# Redesigning a minibinder against the phosphatase KdsC

The surface of KdsC (3-deoxy-D-manno-octulosonate 8-phosphate phosphatase) that this 89-residue minibinder covers is an exposed β-strand, with a loop on one side and a helix on the other. The structures and outcomes described here come from computer prediction, and none has been measured.

Target sequence: MIKLILLDVDGTLTDGGIYRGNDGIELKKFNVKDGYAIVYAQKIGINFGIITGRKSELVKIRAEELKMKYIYQGISEKTLVLKEIIKITSLKKEEIAYMGDDLNDLNIMKEVGLKGAPKDAAREIKETADFISSKKGGYGAVREFIEFIIKKENKWEEFLKNVK

Starting binder: GEEERREKRERWKKTLRSLLKEMDLSEEEIERLLRKFDLMRASKLKKVKDPSPGAIVKAKYDPDNNVIELELEDDGGEPGSMILIKLKR

Backbone model:
């Protein structure tokens, strides 16, 4: 049973675009439906975290807004963070899911129990994934992954009781 | 002063317009976002109630973090994009 879903950010929670202005303005485009699913899945006992190689204040703000428990930015080796999280939580790898979109996600995906990829993930990522979303990163891929997990584990009616 | 704040806001709008064009937004969506930006100039604006379908659902300015948060509907009137905008101090 999945108890923790870990997510890449750029290209998974976002469209992968880097939007920075000359005057230091930064934009990031997230998906509302992803956020809704994250918030309501927590009500049935699924926790969330992000592991990303970039650092962005906007990512921190969004992750905190969504009540994510694990927020790791500036990470070059994602498997080291996974080992830290396992130590902190005592979860088994079969209880952890990961969704990522690019080659720096390959090693961590091999170390979790359930692997997801957005529609537009790199070929090698999709080849290792257990679930490939019909949606691109930033366009609802994370929500589809969450729903897949909840339905696979026969928790869909419990989830629906907590929405609305 | 007031003139300085107005000039700063106009510079932000120009930069915001340029970045929004890169996000594959329609000219109509960009115009609606910029109108909401003008309405958010006060540091204490509340979330805007649900507007008509097909456009911006909510807009909020967080002065402590200097961040604008915009929520957009998709074609079916369903919640779609959440755009966070960090402004230069």
């Amino acid at each position: 049973m999945i108890k923790l879903i870990l997510l890449d950010v750029d290209g998974t929670l976002t469209d992968g675009g880097i939007y920075r202005g000359n005057d230091g303005i930064e934009l990031k485009k997230f998906n509302v439906k992803d956020g809704y699913a994250i918030v309501y899945a927590q009500k049935i006992g699924i926790n969330f975290g992000i592991i990303t190689g970039r650092k962005s204040e906007l990512v921190k703000i969004r992750a905190e807004e969504l009540k994510m428990k694990y927020i790791y930015q500036g990470i070059s080796e994602k498997t080291l963070v996974l080992k830290e999280i396992i130590k902190i939580t005592s979860l088994k790898k079969e209880e952890i899911a990961y969704m990522g979109d690019d080659l720096n996600d390959l090693n961590i995906m091999k170390e979790v129990g359930l692997k997801g990829a957005p529609k537009d993930a790199a070929r090698e990522i999709k080849e290792t994934a257990d679930f490939i979303s019909s949606k691109k990163g930033g366009y609802g891929a994370v929500r589809e992954f969450i729903e897949f997990i909840i339905k696979k584990e026969n928790k869909w009616e419990e989830f629906l009781k907590n929405v609305k | 002063g007031e003139e300085e704040r107005r000039e700063k806001r106009e510079r932000w709008k120009k930069t915001l317009r340029s970045l929004l064009k890169e996000m594959d937004l329609s000219e109509e969506e960009i115009e609606r976002l910029l109108r909401k930006f003008d309405l958010m100039r006060a540091s204490k604006l509340k979330k805007v109630k649900d507007p008509s379908p097909g456009a911006i659902v909510k807009a909020k300015y967080d002065p402590d973090n200097n961040v604008i948060e915009l929520e957009l509907e998709d074609d079916g009137g369903e919640p779609g994009s959440m755009i966070l905008i960090k402004l230069k101090r």

At the start, the binder's third strand pairs with the target's strand, making backbone hydrogen bonds to target Glu26, Lys28, Phe30 and Val32. The binder's first helix lies over target Tyr19, Ile25 and Leu27, while its sheet meets Leu58, Ile61 and Arg62 on the target helix. Each variant is built from and compared with the best design so far, the incumbent.

## L19I + D74K

What happens when L19I in the first helix is paired with D74K in a loop?

Predicted binding stays about the same, and the incumbent remains. Ile19 keeps leucine's packing on target Tyr19, Arg20 and Leu27, losing only Gly21. Lys74 gives up the salt bridge to target Lys33, which suggests that this charge pair is dispensable.

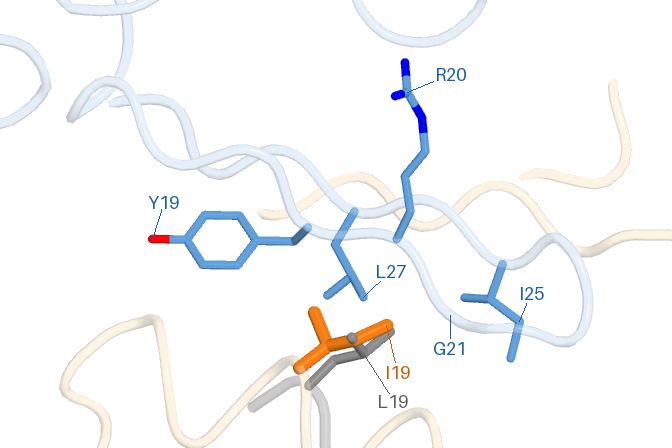
L19I beside target Tyr19, Arg20 and Leu27, with the old side chain gray, the new one orange and target residues blue. These views use one predicted model apiece and draw its polar contacts as dashes; the text follows the consensus of the predictions, so the two can differ.

## D74E + S81E + L84F

How does the binder take D74E together with S81E and L84F in the pairing strand?

The variant is a poorer predicted binder and is dropped. In the incumbent, Asp74 pairs with target Lys33, Ser81 touches Lys29, and Leu84 nestles among Phe30, Leu58, Ile61 and Arg62. The variant cannot be placed reliably on the target. A rigid ring may crowd the space at position 84, but no single change can be blamed.

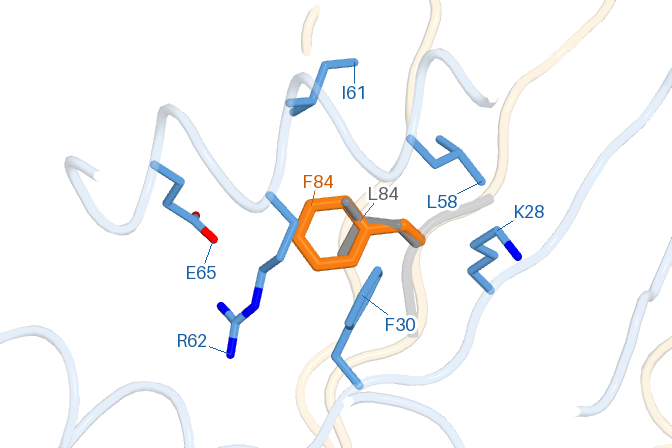
L84F among target Phe30, Leu58, Ile61 and Arg62.

## N65R + E69G + D75P

What comes of N65R, E69G and D75P, in and around the second strand?

They leave predicted binding about level and are not kept. Arg65 still touches target Ile61 and adds salt bridges to Glu57 and Glu64, though it nears the like charge of Lys60. Gly69 removes an acid that sat close to target Glu65. Position 75 has no lasting contact either way, and binder Asp74 loses its salt bridge. The gains and losses may simply cancel.

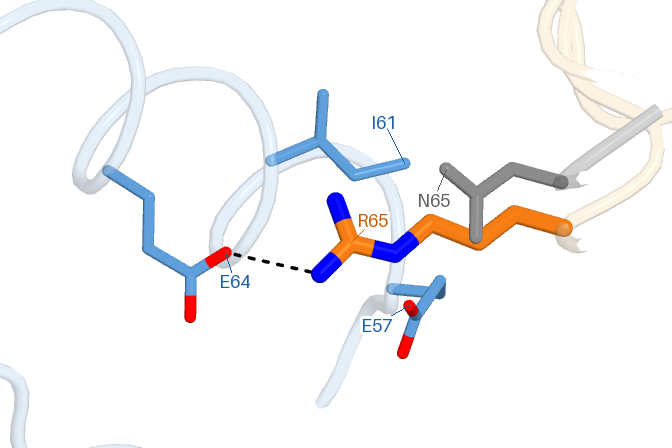
N65R with target Glu57, Ile61 and Glu64.

## I83E + I85D

What if I83E and I85D put acids on the pairing strand?

This is predicted to weaken binding, so the incumbent stays. Ile83 rested on target Lys29 and Ile85 on Leu27, whereas the variant has no dependable binding position. Acids are poor partners for a leucine and favor strands less than isoleucine does, so both packing and strand stability may suffer.

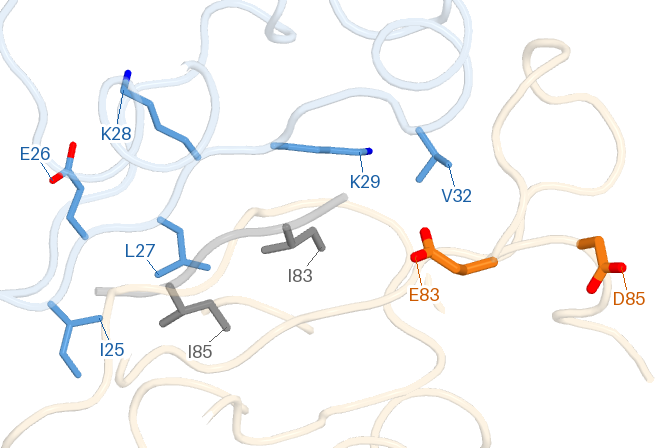
I83E + I85D laid onto the earlier design's pose, near target Leu27 and Lys29.

## T15N

Does T15N matter where the first helix meets the target loop?

It makes little difference to predicted binding and is set aside. Asn15 preserves threonine's hydrogen bond to target Asp23 but not its packing on Gly21, Asp23 and Ile25. The salt bridge from binder Asp74 also lapses. Neither loss appears costly.

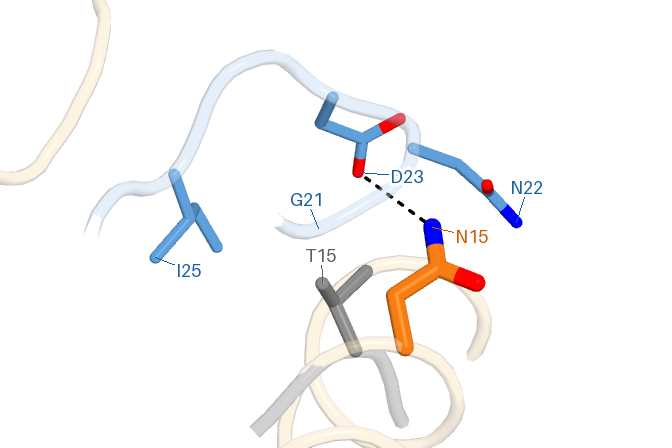
T15N near target Gly21, Asp23 and Ile25.

## E78L + L87Y

What do E78L and L87Y do at opposite ends of the pairing strand?

The variant is about as good a predicted binder as the incumbent, which stays. Glu78 only grazed target Lys33, and Leu78 only grazes Lys29. Tyr87 trades leucine's packing on Ile25 for a light touch on Gly24 and Ile25, while binder Pro79 leaves Val32. The strand's ends seem tolerant.

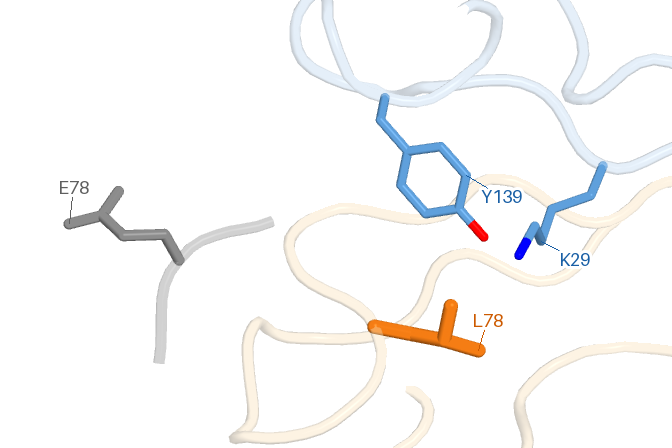
E78L near target Lys29 and Tyr139, with the old binder laid onto the new pose.

## L84K

How does L84K fare in the middle of the pairing strand?

Predicted binding is essentially unchanged, and Leu84 is retained. Lys84 keeps the backbone bond to target Lys28 and the packing on Phe30, Leu58 and Arg62. It loses Ile61 but reaches Glu65 with a salt bridge, while binder Asp74 and Pro79 lose their contacts. Lysine's flexible hydrocarbon stem probably stands in for leucine.

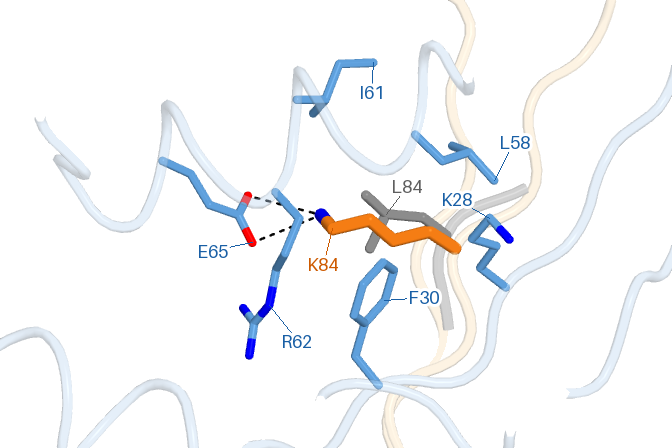
L84K with target Phe30, Leu58, Arg62 and Glu65.

## K36L + S43R + K49D

What follows from K36L in the second helix, with S43R and K49D in the loop after it?

The combination is predicted to strengthen binding and becomes the incumbent. None of these positions holds a stable contact with the target before or after, so the interface does not explain the gain. An effect on the binder's own fold is possible.

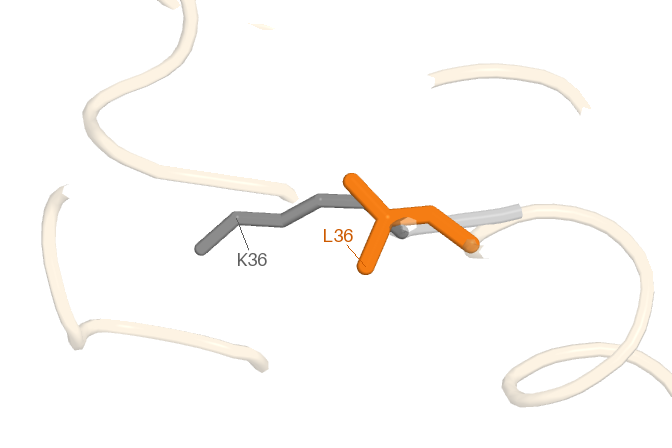
K36L, with no target residue close enough to be drawn.

## G80V

What does G80V do at the start of the pairing strand?

Predicted binding holds steady, and the change is not adopted. Val80 makes the same backbone hydrogen bonds to target Asn31 and Val32 as glycine. The main chain seems to do the work here.

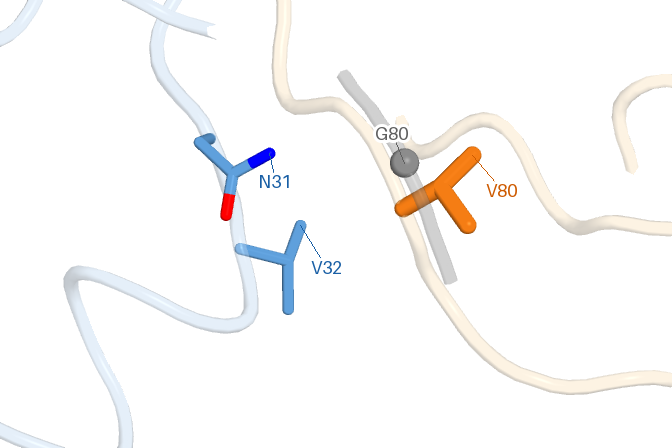
G80V beside target Asn31 and Val32.

## I68V + S81A

How does the binder respond to the small trims I68V and S81A?

It is neither a better nor a poorer predicted binder, so the incumbent stands. Position 68 stays off the target, and Ala81 touches target Lys29 as serine did. The hydroxyl appears unnecessary.

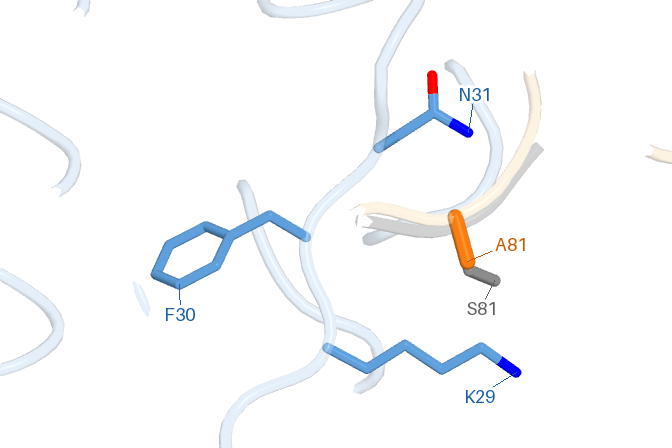
S81A next to target Lys29, Phe30 and Asn31.

## I85V

What is the effect of shortening a strand side chain with I85V?

There is no clear effect on predicted binding, and Ile85 stays. Valine still lies against target Leu27, although binder Trp12 loses Ile25. Unlike the aspartate tried earlier, valine remains hydrophobic and strand-favoring, which may be what this position needs.

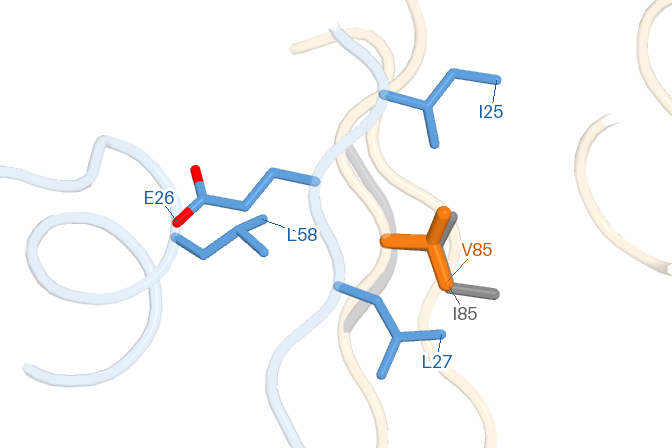
I85V near target Ile25 and Leu27.

## R32G + L39A

What happens when R32G and L39A shrink side chains on the second helix?

The variant is a better predicted binder and takes over as the incumbent. Neither old residue had a lasting target contact, and Gly32 and Ala39 merely brush target Asp23 and Tyr19. The binder shifts, however. Its Leu33 now meets target Ile25, and the previously introduced Leu36 meets Tyr19 and Arg20. In the first helix, Trp12, Leu16 and Leu19 lose contacts with target Ile25, Leu27 and Tyr19, respectively. Removing bulk may let the second helix settle onto this hydrophobic patch.

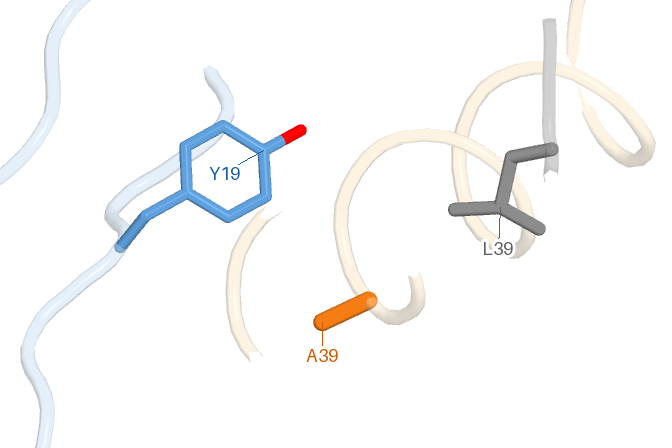
L39A near target Tyr19, with the old binder laid onto the new pose.

## K47E + M82T

What results from the charge reversal K47E together with M82T in the pairing strand?

Binding is predicted to strengthen, and both changes are carried forward. Lys47 had no regular partner, whereas Glu47 lies against target Lys136 and forms a salt bridge with it. Thr82 preserves methionine's backbone bond to Phe30 and its contact with Arg62. The new charge pair is a plausible cause, but threonine's preference for strands could also help.

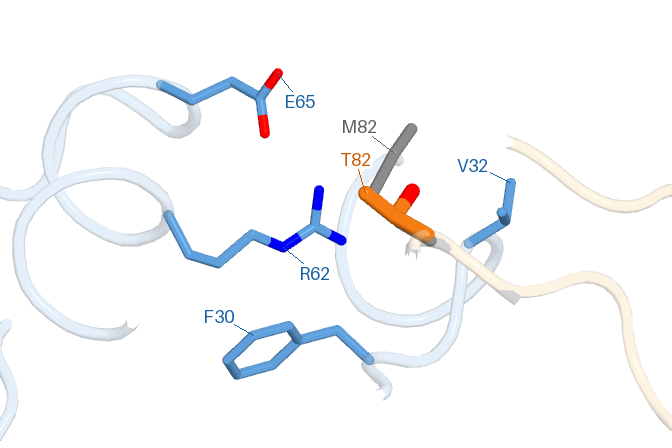
M82T with target Phe30 and Arg62.

## M40A + P51E + V57P

How do M40A in the second helix, P51E in a loop and V57P in the first strand play out?

They are predicted to weaken binding greatly and are discarded. Met40 covered target Tyr19, Leu27 and Lys29, and alanine reaches none of them. Positions 51 and 57 are off the target in both designs. The binder shifts so that Leu36 leaves the patch and the first helix returns. Lost methionine packing could explain this, as could a proline disrupting the binder's sheet.

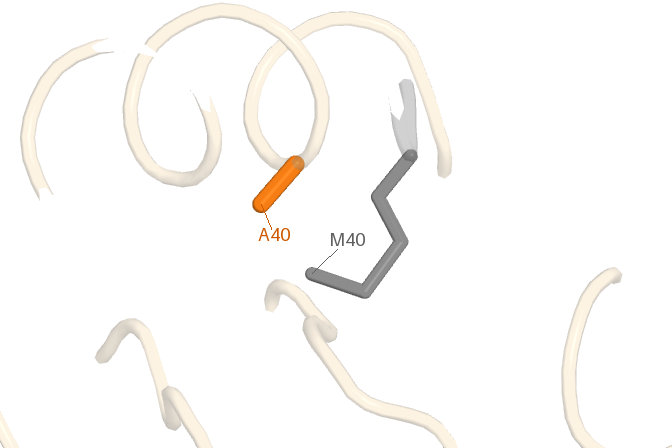
M40A with the old binder laid onto the new pose and no target residue near enough to be drawn.

## L36W + S81Y + I83D

What about aromatic rings from L36W and S81Y, plus an acid from I83D?

The variant is a far poorer predicted binder, and the incumbent is kept. Compared with leucine, Trp36 gains target Gly21 but loses Tyr19. Tyr81 still touches Lys29, and Asp83 forms a salt bridge with that lysine while giving up Leu27. The binder shifts, and although its Val48 reaches target Asp15, its Arg43 loses that partner and its Met40 leaves Lys29. Added bulk and lost hydrophobic packing may both contribute.

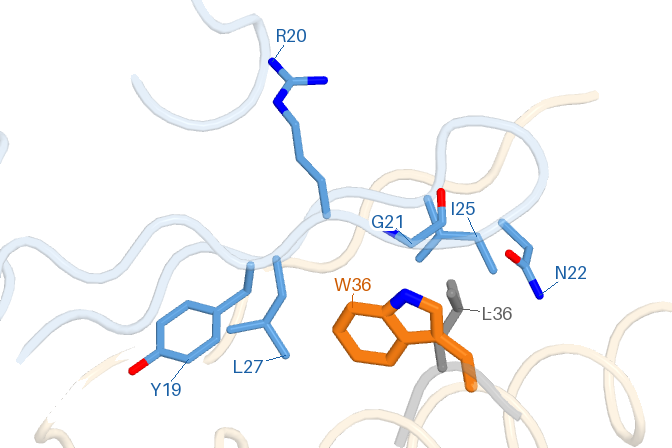
L36W near target Tyr19, Arg20, Ile25 and Leu27, with the old binder laid onto the new pose.

## L36F + E47Q

How does L36F work alongside E47Q, which removes a charge?

The pair is predicted to weaken binding and is not kept. Phe36 retains all of leucine's partners and adds target Gly21, but neutral Gln47 no longer engages Lys136. As in the tryptophan variant, binder Arg43 loses target Asp15 and binder Met40 loses Lys29. A ring at position 36 may displace these neighbors, though the missing charge could also account for the result.

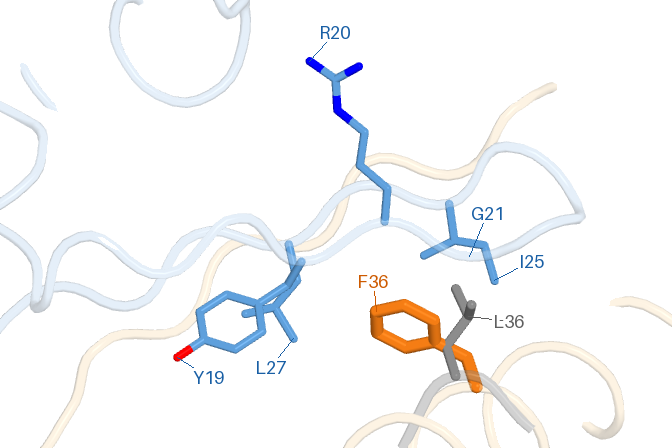
L36F against target Tyr19, Arg20, Ile25 and Leu27, with the old binder laid onto the new pose.

## S52L

What does S52L do in the loop before the first strand?

It yields a better predicted binder, which becomes the incumbent. Ser52 had no stable target contact and Leu52 only skims target Lys29, so the benefit is probably indirect. Binder Leu45 now rests on target Asp15, Lys46 makes a backbone hydrogen bond to Lys136, and Glu47 switches its salt bridge from Lys136 to Lys119. Binder Glu78 and Pro79 lose target Lys29 and Tyr139, respectively. Leucine may help seat the loop differently.

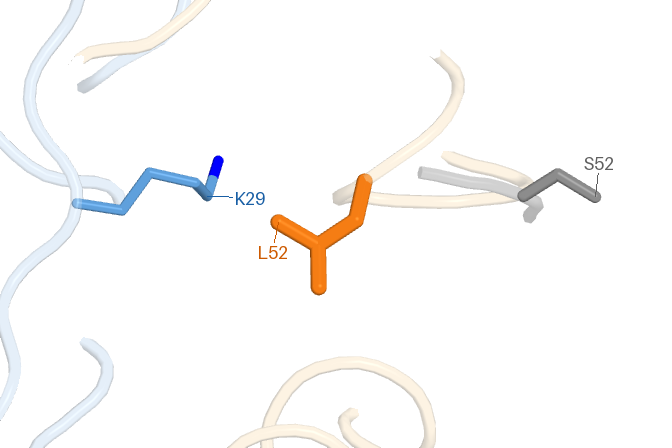
S52L near target Lys29, with the old binder laid onto the new pose.

## The resulting design

The best design carries R32G + K36L + L39A + S43R + K47E + K49D + S52L + M82T. It is a far better predicted binder than the starting design, and its interface is modelled with confidence.

Final binder: GEEERREKRERWKKTLRSLLKEMDLSEEEIEGLLRLFDAMRARKLKEVDDPLPGAIVKAKYDPDNNVIELELEDDGGEPGSTILIKLKR

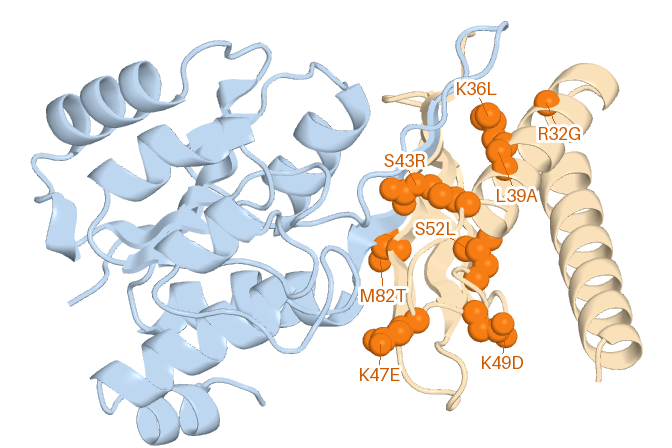
The whole final complex, with the target pale blue, the binder pale orange and side chains that differ from the start as orange spheres.

## What this target wants from a binder

The predictions favor a strand whose backbone, at binder positions 80, 82, 84 and 86, pairs with target Val32, Phe30, Lys28 and Glu26. Binder positions 83 and 85 suit branched hydrophobic side chains over target Leu27. Position 84 accepts leucine or lysine against target Phe30, Leu58 and Arg62, and a small residue suffices at 81.

They also favor a helix covering target Tyr19, Ile25 and Leu27 with binder Leu33, Leu36, Phe37 and Met40, with small residues at 32 and 39. The following loop does well with Arg43 facing target Asp15, Glu47 near target Lys119 and Lys136, and leucine at 52.

The predictions argue against acids at binder positions 83 and 85, aromatic rings at 36 and 84, and trimming Met40 or putting proline in the first strand, although each was tried only alongside other changes. Added salt bridges to the target helix bring no net predicted gain in the variants that make them.